# An antibody Fv against a Bacteroidota HPt domain

The target is an HPt (histidine phosphotransfer) domain-containing protein from Bacteroidota, and the sequence here may be just one domain of it. The binder is an antibody Fv.

Target sequence: MQQEFKHVDISFLKNMTSDDPLIMSEIIQLFKMEVPKYLHDIYLHLNSKNWNELSAAAHKAKSSFALMGINESVSNLKDLEIKSKNQIEIETFTSLVQNIERVYHEAMKELEPLI

Starting design: VH: EVQLVQSGPELKKPGASVKVSCKASGYTFTGYIMNWVRQAPGQGLEWMGWIFMSFGLLTYADDFKGRFVFSLDTSVSTAYLQISSLKAEDTAVYYCERMTPDSNWGQGTLVTVSS VL: DIQVTQSPSSLSASVGDRVTITCITSTDIKKVLNWYQQKPGKVPKLLISGASNLNPGVPSRFSGSGSGTDFTLTISSLQPEDVATYYCLQLYRDPFTFGQGTKVEIK

The site follows a helical stretch from Pro36 to Ser48, crosses a loop at Lys49 and Asn50, and continues to Glu53. Another helical stretch, Gln98 to His105, also contributes. Binder residues carry H: for the heavy chain or L: for the light chain and are numbered sequentially along each, while target residues have no prefix. All structures here are computed models, so every effect on binding is a prediction rather than a measurement.

## The helix face at His40 and Leu44

Trial 1 combines H:isoleucine 33 to leucine, L:serine 49 to threonine and L:phenylalanine 96 to tyrosine. It underperforms the starting design in silico. H:Ile33 lies against His40, Tyr43 and Leu44, whereas leucine keeps only His40. L:Tyr96 trades packing on Leu44 for a hydrogen bond to His40. L:Thr49 still touches Ser48, and L:Val32 loses Glu53. Poorer coverage of hydrophobic Leu44 may be the cost, but no single substitution can be blamed.

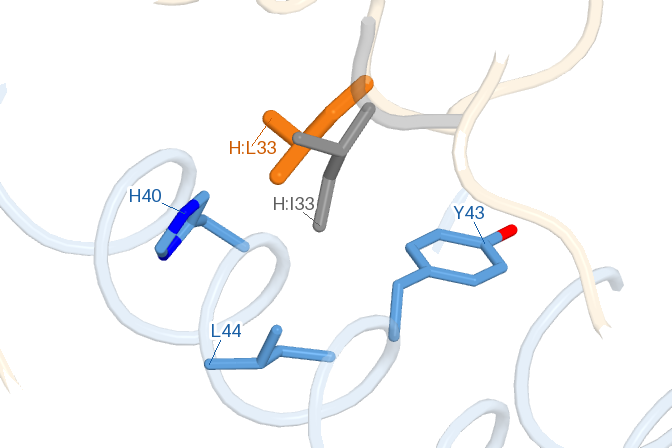
H:isoleucine 33 to leucine near His40, Tyr43 and Leu44, with the old side chain gray, the new one orange and target residues blue. Each close-up shows one of several predicted models, with close polar atoms joined by dashes; the description keeps to bonds found in a majority of the models.

## The Ser48 to Asn50 turn

Trial 2 changes L:glycine 50 to valine, and predicted binding is much weaker. The glycine, in CDR-L2, makes a backbone-to-backbone hydrogen bond with Ser48. With valine, no reliable bound arrangement emerges, which suggests that this close approach leaves little room for a side chain.

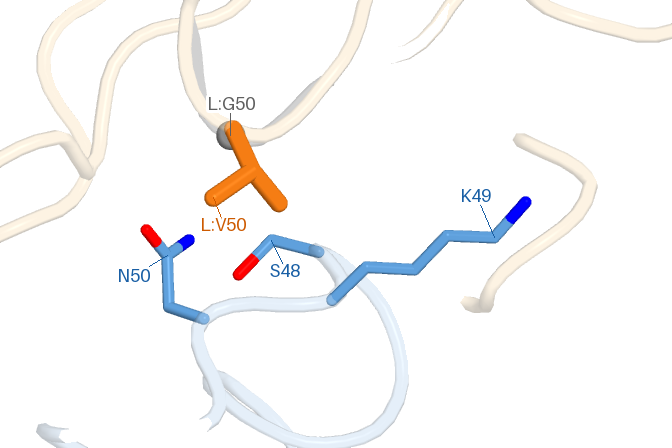
L:glycine 50 to valine, overlaid on the earlier design's pose beside Ser48, Lys49 and Asn50.

In trial 3, L:asparagine 53 to isoleucine makes predicted binding stronger. Both side chains rest against Lys49, and L:Ser49 now touches that lysine too. Lysine has a hydrocarbon stem beneath its charged tip, which isoleucine probably suits better than a polar amide does. This design becomes the running best.

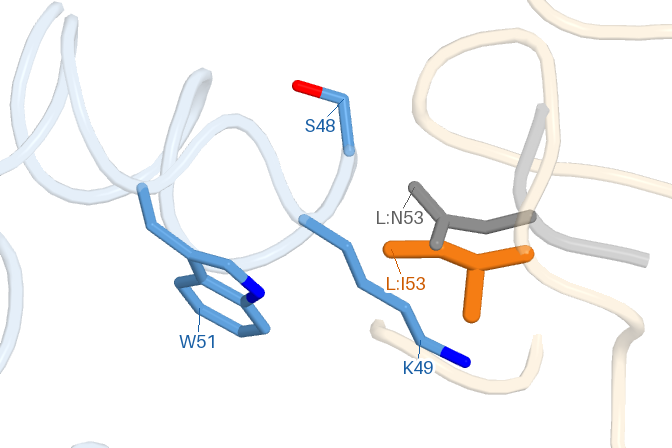
L:asparagine 53 to isoleucine, with Ser48, Lys49 and Trp51.

## The edge beside Glu101

Trial 4, H:serine 54 to valine, underperforms the running best by a wide margin in silico. The serine hydrogen-bonds to Glu101 in the starting design, but in the running best it only grazes Glu101 and His105. The valine variant cannot be placed with confidence, and such faint contacts do not explain so large a loss.

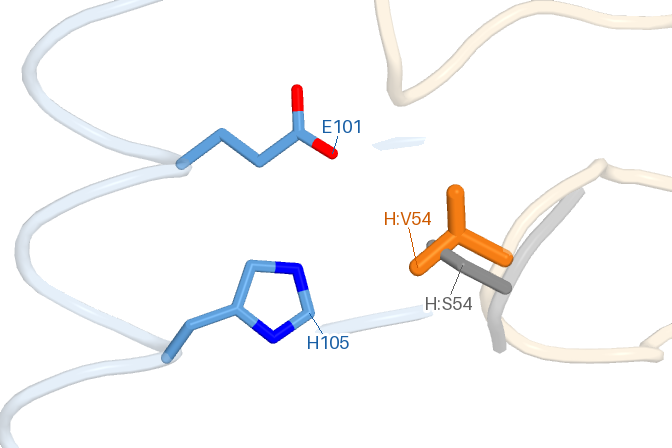
H:serine 54 to valine, with Glu101 and His105.

## The light chain around Ser48

Trial 5 makes the substitution L:glycine 50 to lysine. Predicted binding is far weaker, and the backbone bond to Ser48 gives way to an uncertain complex. Long, charged lysine fares like short, nonpolar valine, so the likely problem is having a side chain here at all.

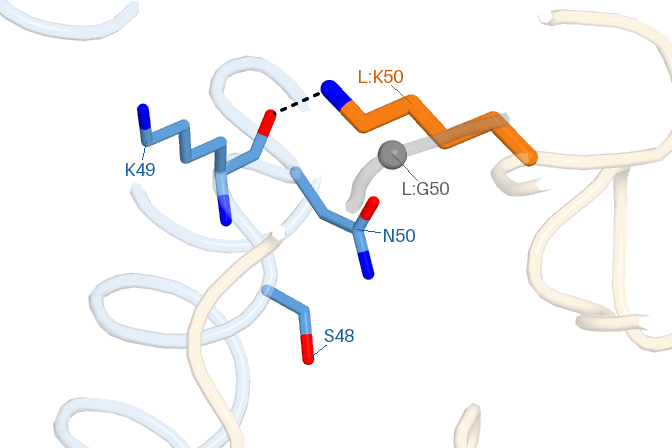
L:glycine 50 to lysine, with Ser48, Lys49 and Asn50.

With L:asparagine 34 to leucine in trial 6, predicted binding is essentially unchanged. Leucine settles against Ser48, which asparagine only brushes, while H:Pro101 loses its contact with Asn47. The gain and loss may cancel, and the substitution is not kept.

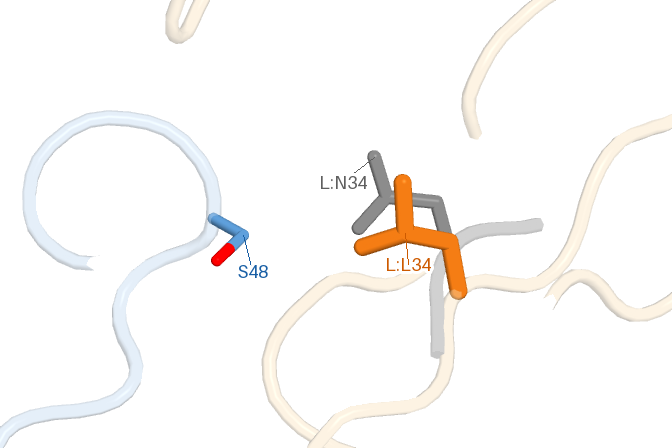
L:asparagine 34 to leucine, with Ser48.

## CDR-H2 between the helices

Trial 7 changes H:phenylalanine 55 to tyrosine and outperforms the running best in silico. Phenylalanine contacts Pro36, Leu39, Glu101, Tyr104 and His105. Tyrosine stays against Pro36, Leu39 and His105 and adds hydrogen bonds to Glu101 and His105, although the Tyr104 contact goes, as does the packing of L:Leu91 on Leu44. Tyrosine seems to fit a mixed surface, with its ring on the nonpolar part and its hydroxyl at the polar end. The substitution is carried forward.

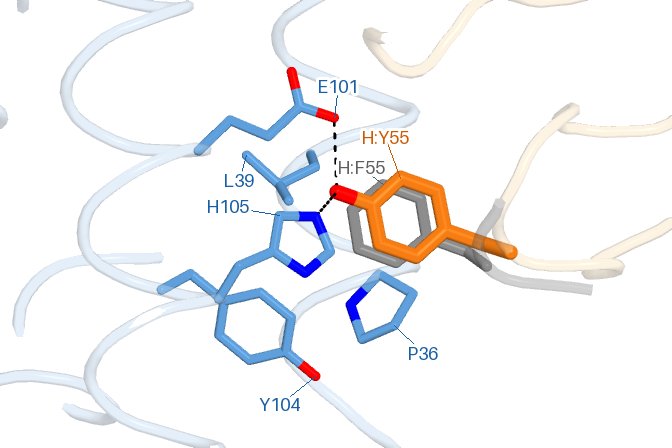
H:phenylalanine 55 to tyrosine, with Pro36, Leu39, Glu101, Tyr104 and His105.

In trial 8, H:phenylalanine 52 to histidine leaves predicted binding much weaker. Phenylalanine sits against Leu39, His40 and Tyr43, and the histidine variant has no dependable pose. A smaller, more polar ring is presumably a poor match for this largely hydrophobic patch.

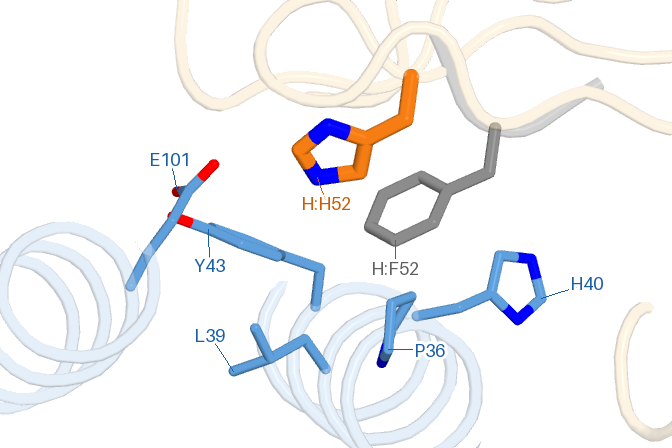
H:phenylalanine 52 to histidine, with Pro36, Leu39, His40, Tyr43 and Glu101.

Trial 9, H:tyrosine 55 to aspartate, underperforms severely in silico, and the binder's placement becomes uncertain. Aspartate lacks the ring that covers Pro36 and Leu39, and it would probably bring a negative charge near Glu101, tyrosine's hydrogen-bond partner.

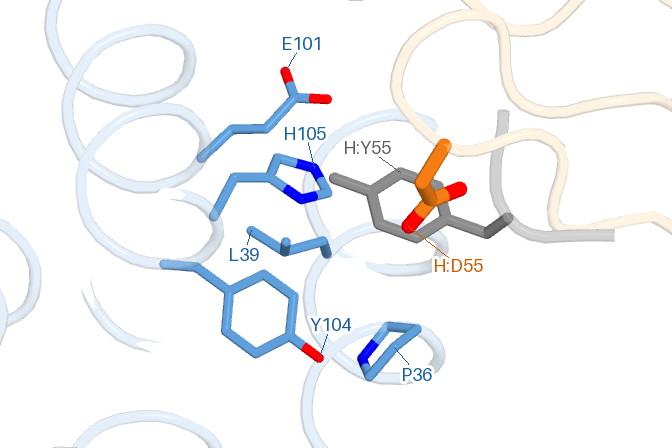
H:tyrosine 55 to aspartate, with Pro36, Leu39, Glu101, Tyr104 and His105.

Trial 10 takes H:phenylalanine 52 to serine. Predicted binding is again far weaker, with no trustworthy complex to inspect. Serine is small and polar, and would likely leave a gap over Leu39, His40 and Tyr43.

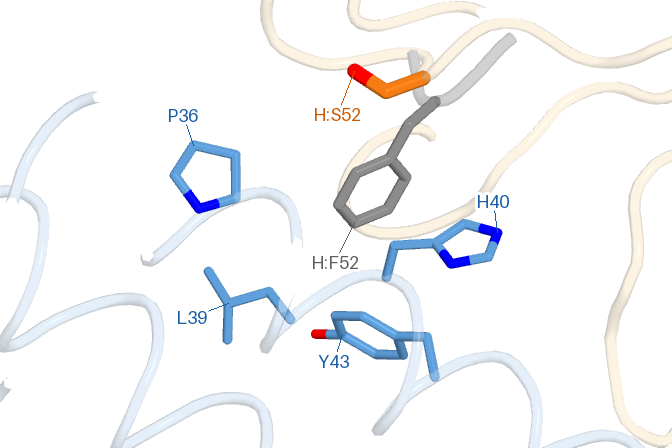
H:phenylalanine 52 to serine, overlaid on the earlier design's pose beside Pro36, Leu39, His40 and Tyr43.

The substitution in trial 11, H:phenylalanine 52 to leucine, also underperforms heavily in silico. The pose is unresolved even though leucine is nonpolar. Taken with histidine and serine, this suggests that the Leu39, His40 and Tyr43 patch needs the size and flat shape of phenylalanine as well as its hydrophobicity.

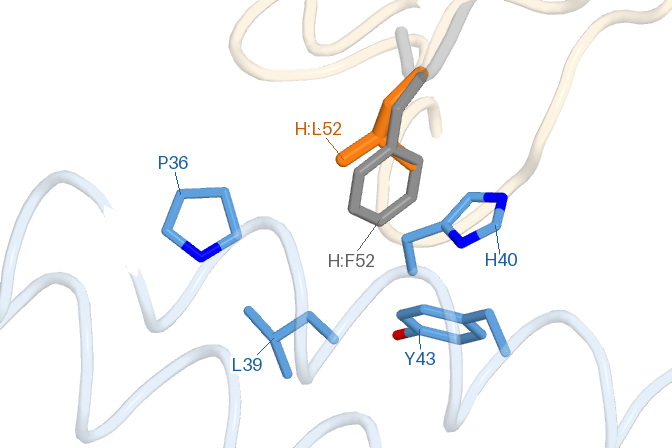
H:phenylalanine 52 to leucine, overlaid on the earlier design's pose beside Pro36, Leu39, His40 and Tyr43.

Trial 12 changes H:tyrosine 55 to arginine, and predicted binding is much weaker. Arginine could in principle pair with Glu101, yet no convincing bound pose appears. Since either charge does badly, the aromatic ring against Pro36, Leu39 and His105 is probably what this position depends on.

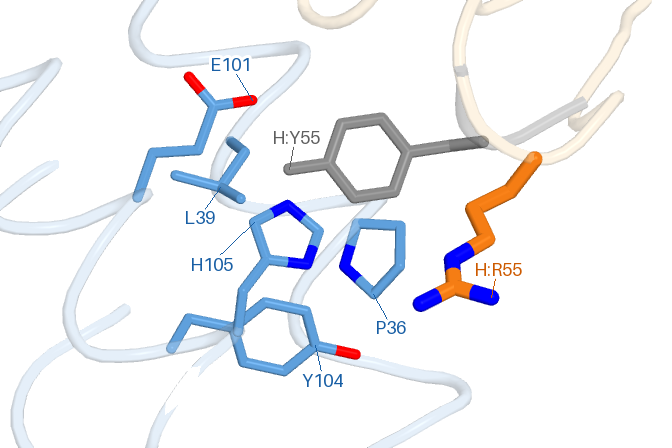
H:tyrosine 55 to arginine, overlaid on the earlier design's pose beside Pro36, Leu39, Glu101, Tyr104 and His105.

## CDR-L3 and the surrounding loops

Trial 13 combines H:phenylalanine 29 to serine, H:serine 54 to valine and L:phenylalanine 96 to tryptophan. Together they outperform the running best in silico, and all are carried forward. Neither heavy-chain position touches the target consistently, before or after. L:Trp96 keeps phenylalanine's contact with Leu44, while H:Ile33 loses Tyr43. The larger ring may cover Leu44 better, but its contribution is not isolated. H:Val54, so costly in trial 4, is tolerated here, so its effect appears to depend on the rest of the sequence.

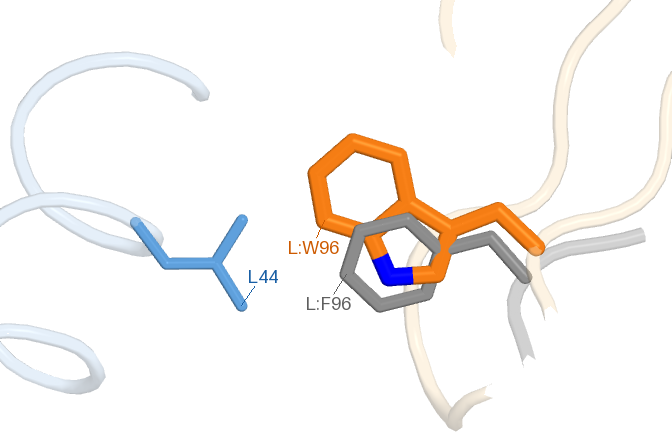
L:phenylalanine 96 to tryptophan, with Leu44.

In trial 14, L:leucine 91 to tyrosine gives weaker predicted binding. Leucine only skims Leu44 and Ser48, whereas tyrosine presses against both and hydrogen-bonds to Ser48 and Asn50. Its neighbors shift too: H:Pro101 gains Asn47, L:Val32 swaps Asn50 for His45, and L:Ser49 leaves Lys49 and bonds to the Ser48 backbone. The backbone bond between L:Gly50 and Ser48 is lost. The new contacts apparently fail to compensate for disturbing the fit at the turn, and the substitution is dropped.

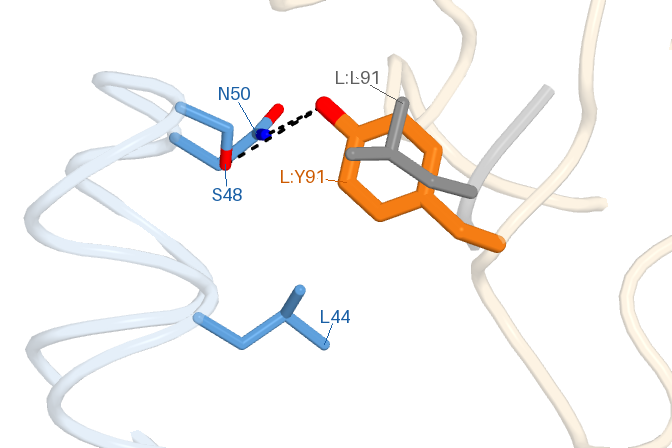
L:leucine 91 to tyrosine, with Leu44, Ser48 and Asn50.

Trial 15 brings together H:tryptophan 50 to leucine, H:proline 101 to leucine and L:valine 32 to aspartate. The design underperforms sharply in silico and has no reliable pose. In the running best, H:Trp50 lies against His40, H:Pro101 lightly touches Asn47 and Lys49, and L:Val32 meets Asn50 and Glu53. Removing the ring from His40 or placing a negative charge beside Glu53 could each hurt, but the effects cannot be separated.

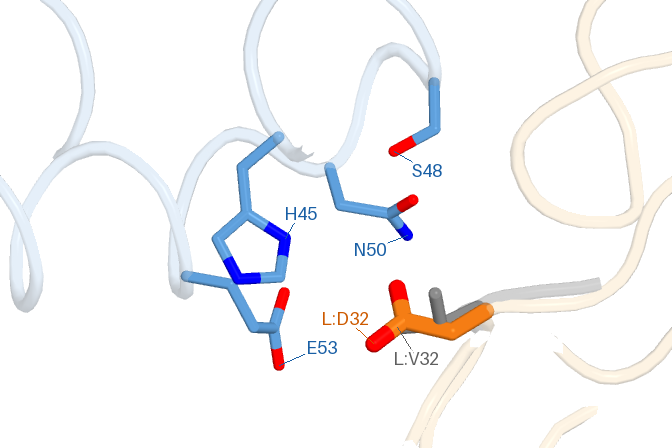
L:valine 32 to aspartate, overlaid on the earlier design's pose beside His45, Ser48, Asn50 and Glu53.

## What this target wants from a binder

The best design overall comes from trial 13 and carries H:Ser29, H:Val54, H:Tyr55, L:Ile53 and L:Trp96. Its predicted binding is much stronger than the starting design's, and its interface is modeled with confidence.

Final design: VH: EVQLVQSGPELKKPGASVKVSCKASGYTSTGYIMNWVRQAPGQGLEWMGWIFMVYGLLTYADDFKGRFVFSLDTSVSTAYLQISSLKAEDTAVYYCERMTPDSNWGQGTLVTVSS VL: DIQVTQSPSSLSASVGDRVTITCITSTDIKKVLNWYQQKPGKVPKLLISGASILNPGVPSRFSGSGSGTDFTLTISSLQPEDVATYYCLQLYRDPWTFGQGTKVEIK

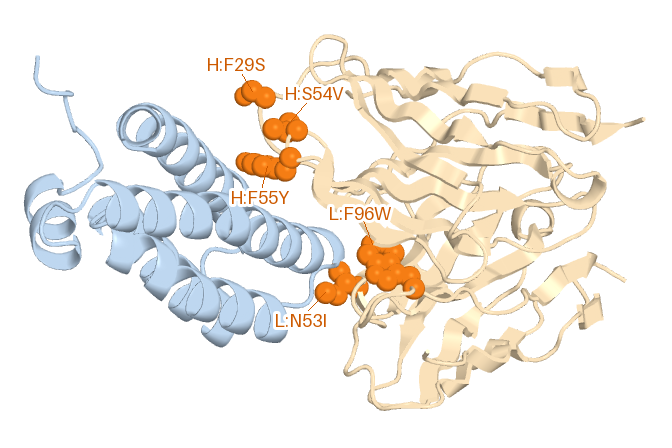
The whole final complex, with the target pale blue, the binder pale orange and side chains that differ from the start as orange spheres.

The predictions favor aromatic rings in CDR-H2: phenylalanine at H:52 against Leu39, His40 and Tyr43, and tyrosine at H:55, where the hydroxyl reaches Glu101 and His105. At the turn, they favor glycine at L:50 for the backbone bond to Ser48, and nonpolar isoleucine at L:53 against Lys49. The best design also covers His40 and Leu44 with H:Ile33, H:Trp50 and L:Trp96, though these positions are varied only in combinations. H:Met99, never varied, adds packing on Leu44 and a backbone bond to Asn47.

The predictions argue against smaller residues at H:52, charges at H:55, side chains at L:50, and a bulky ring at L:91 that gains contacts while disrupting the fit around Ser48.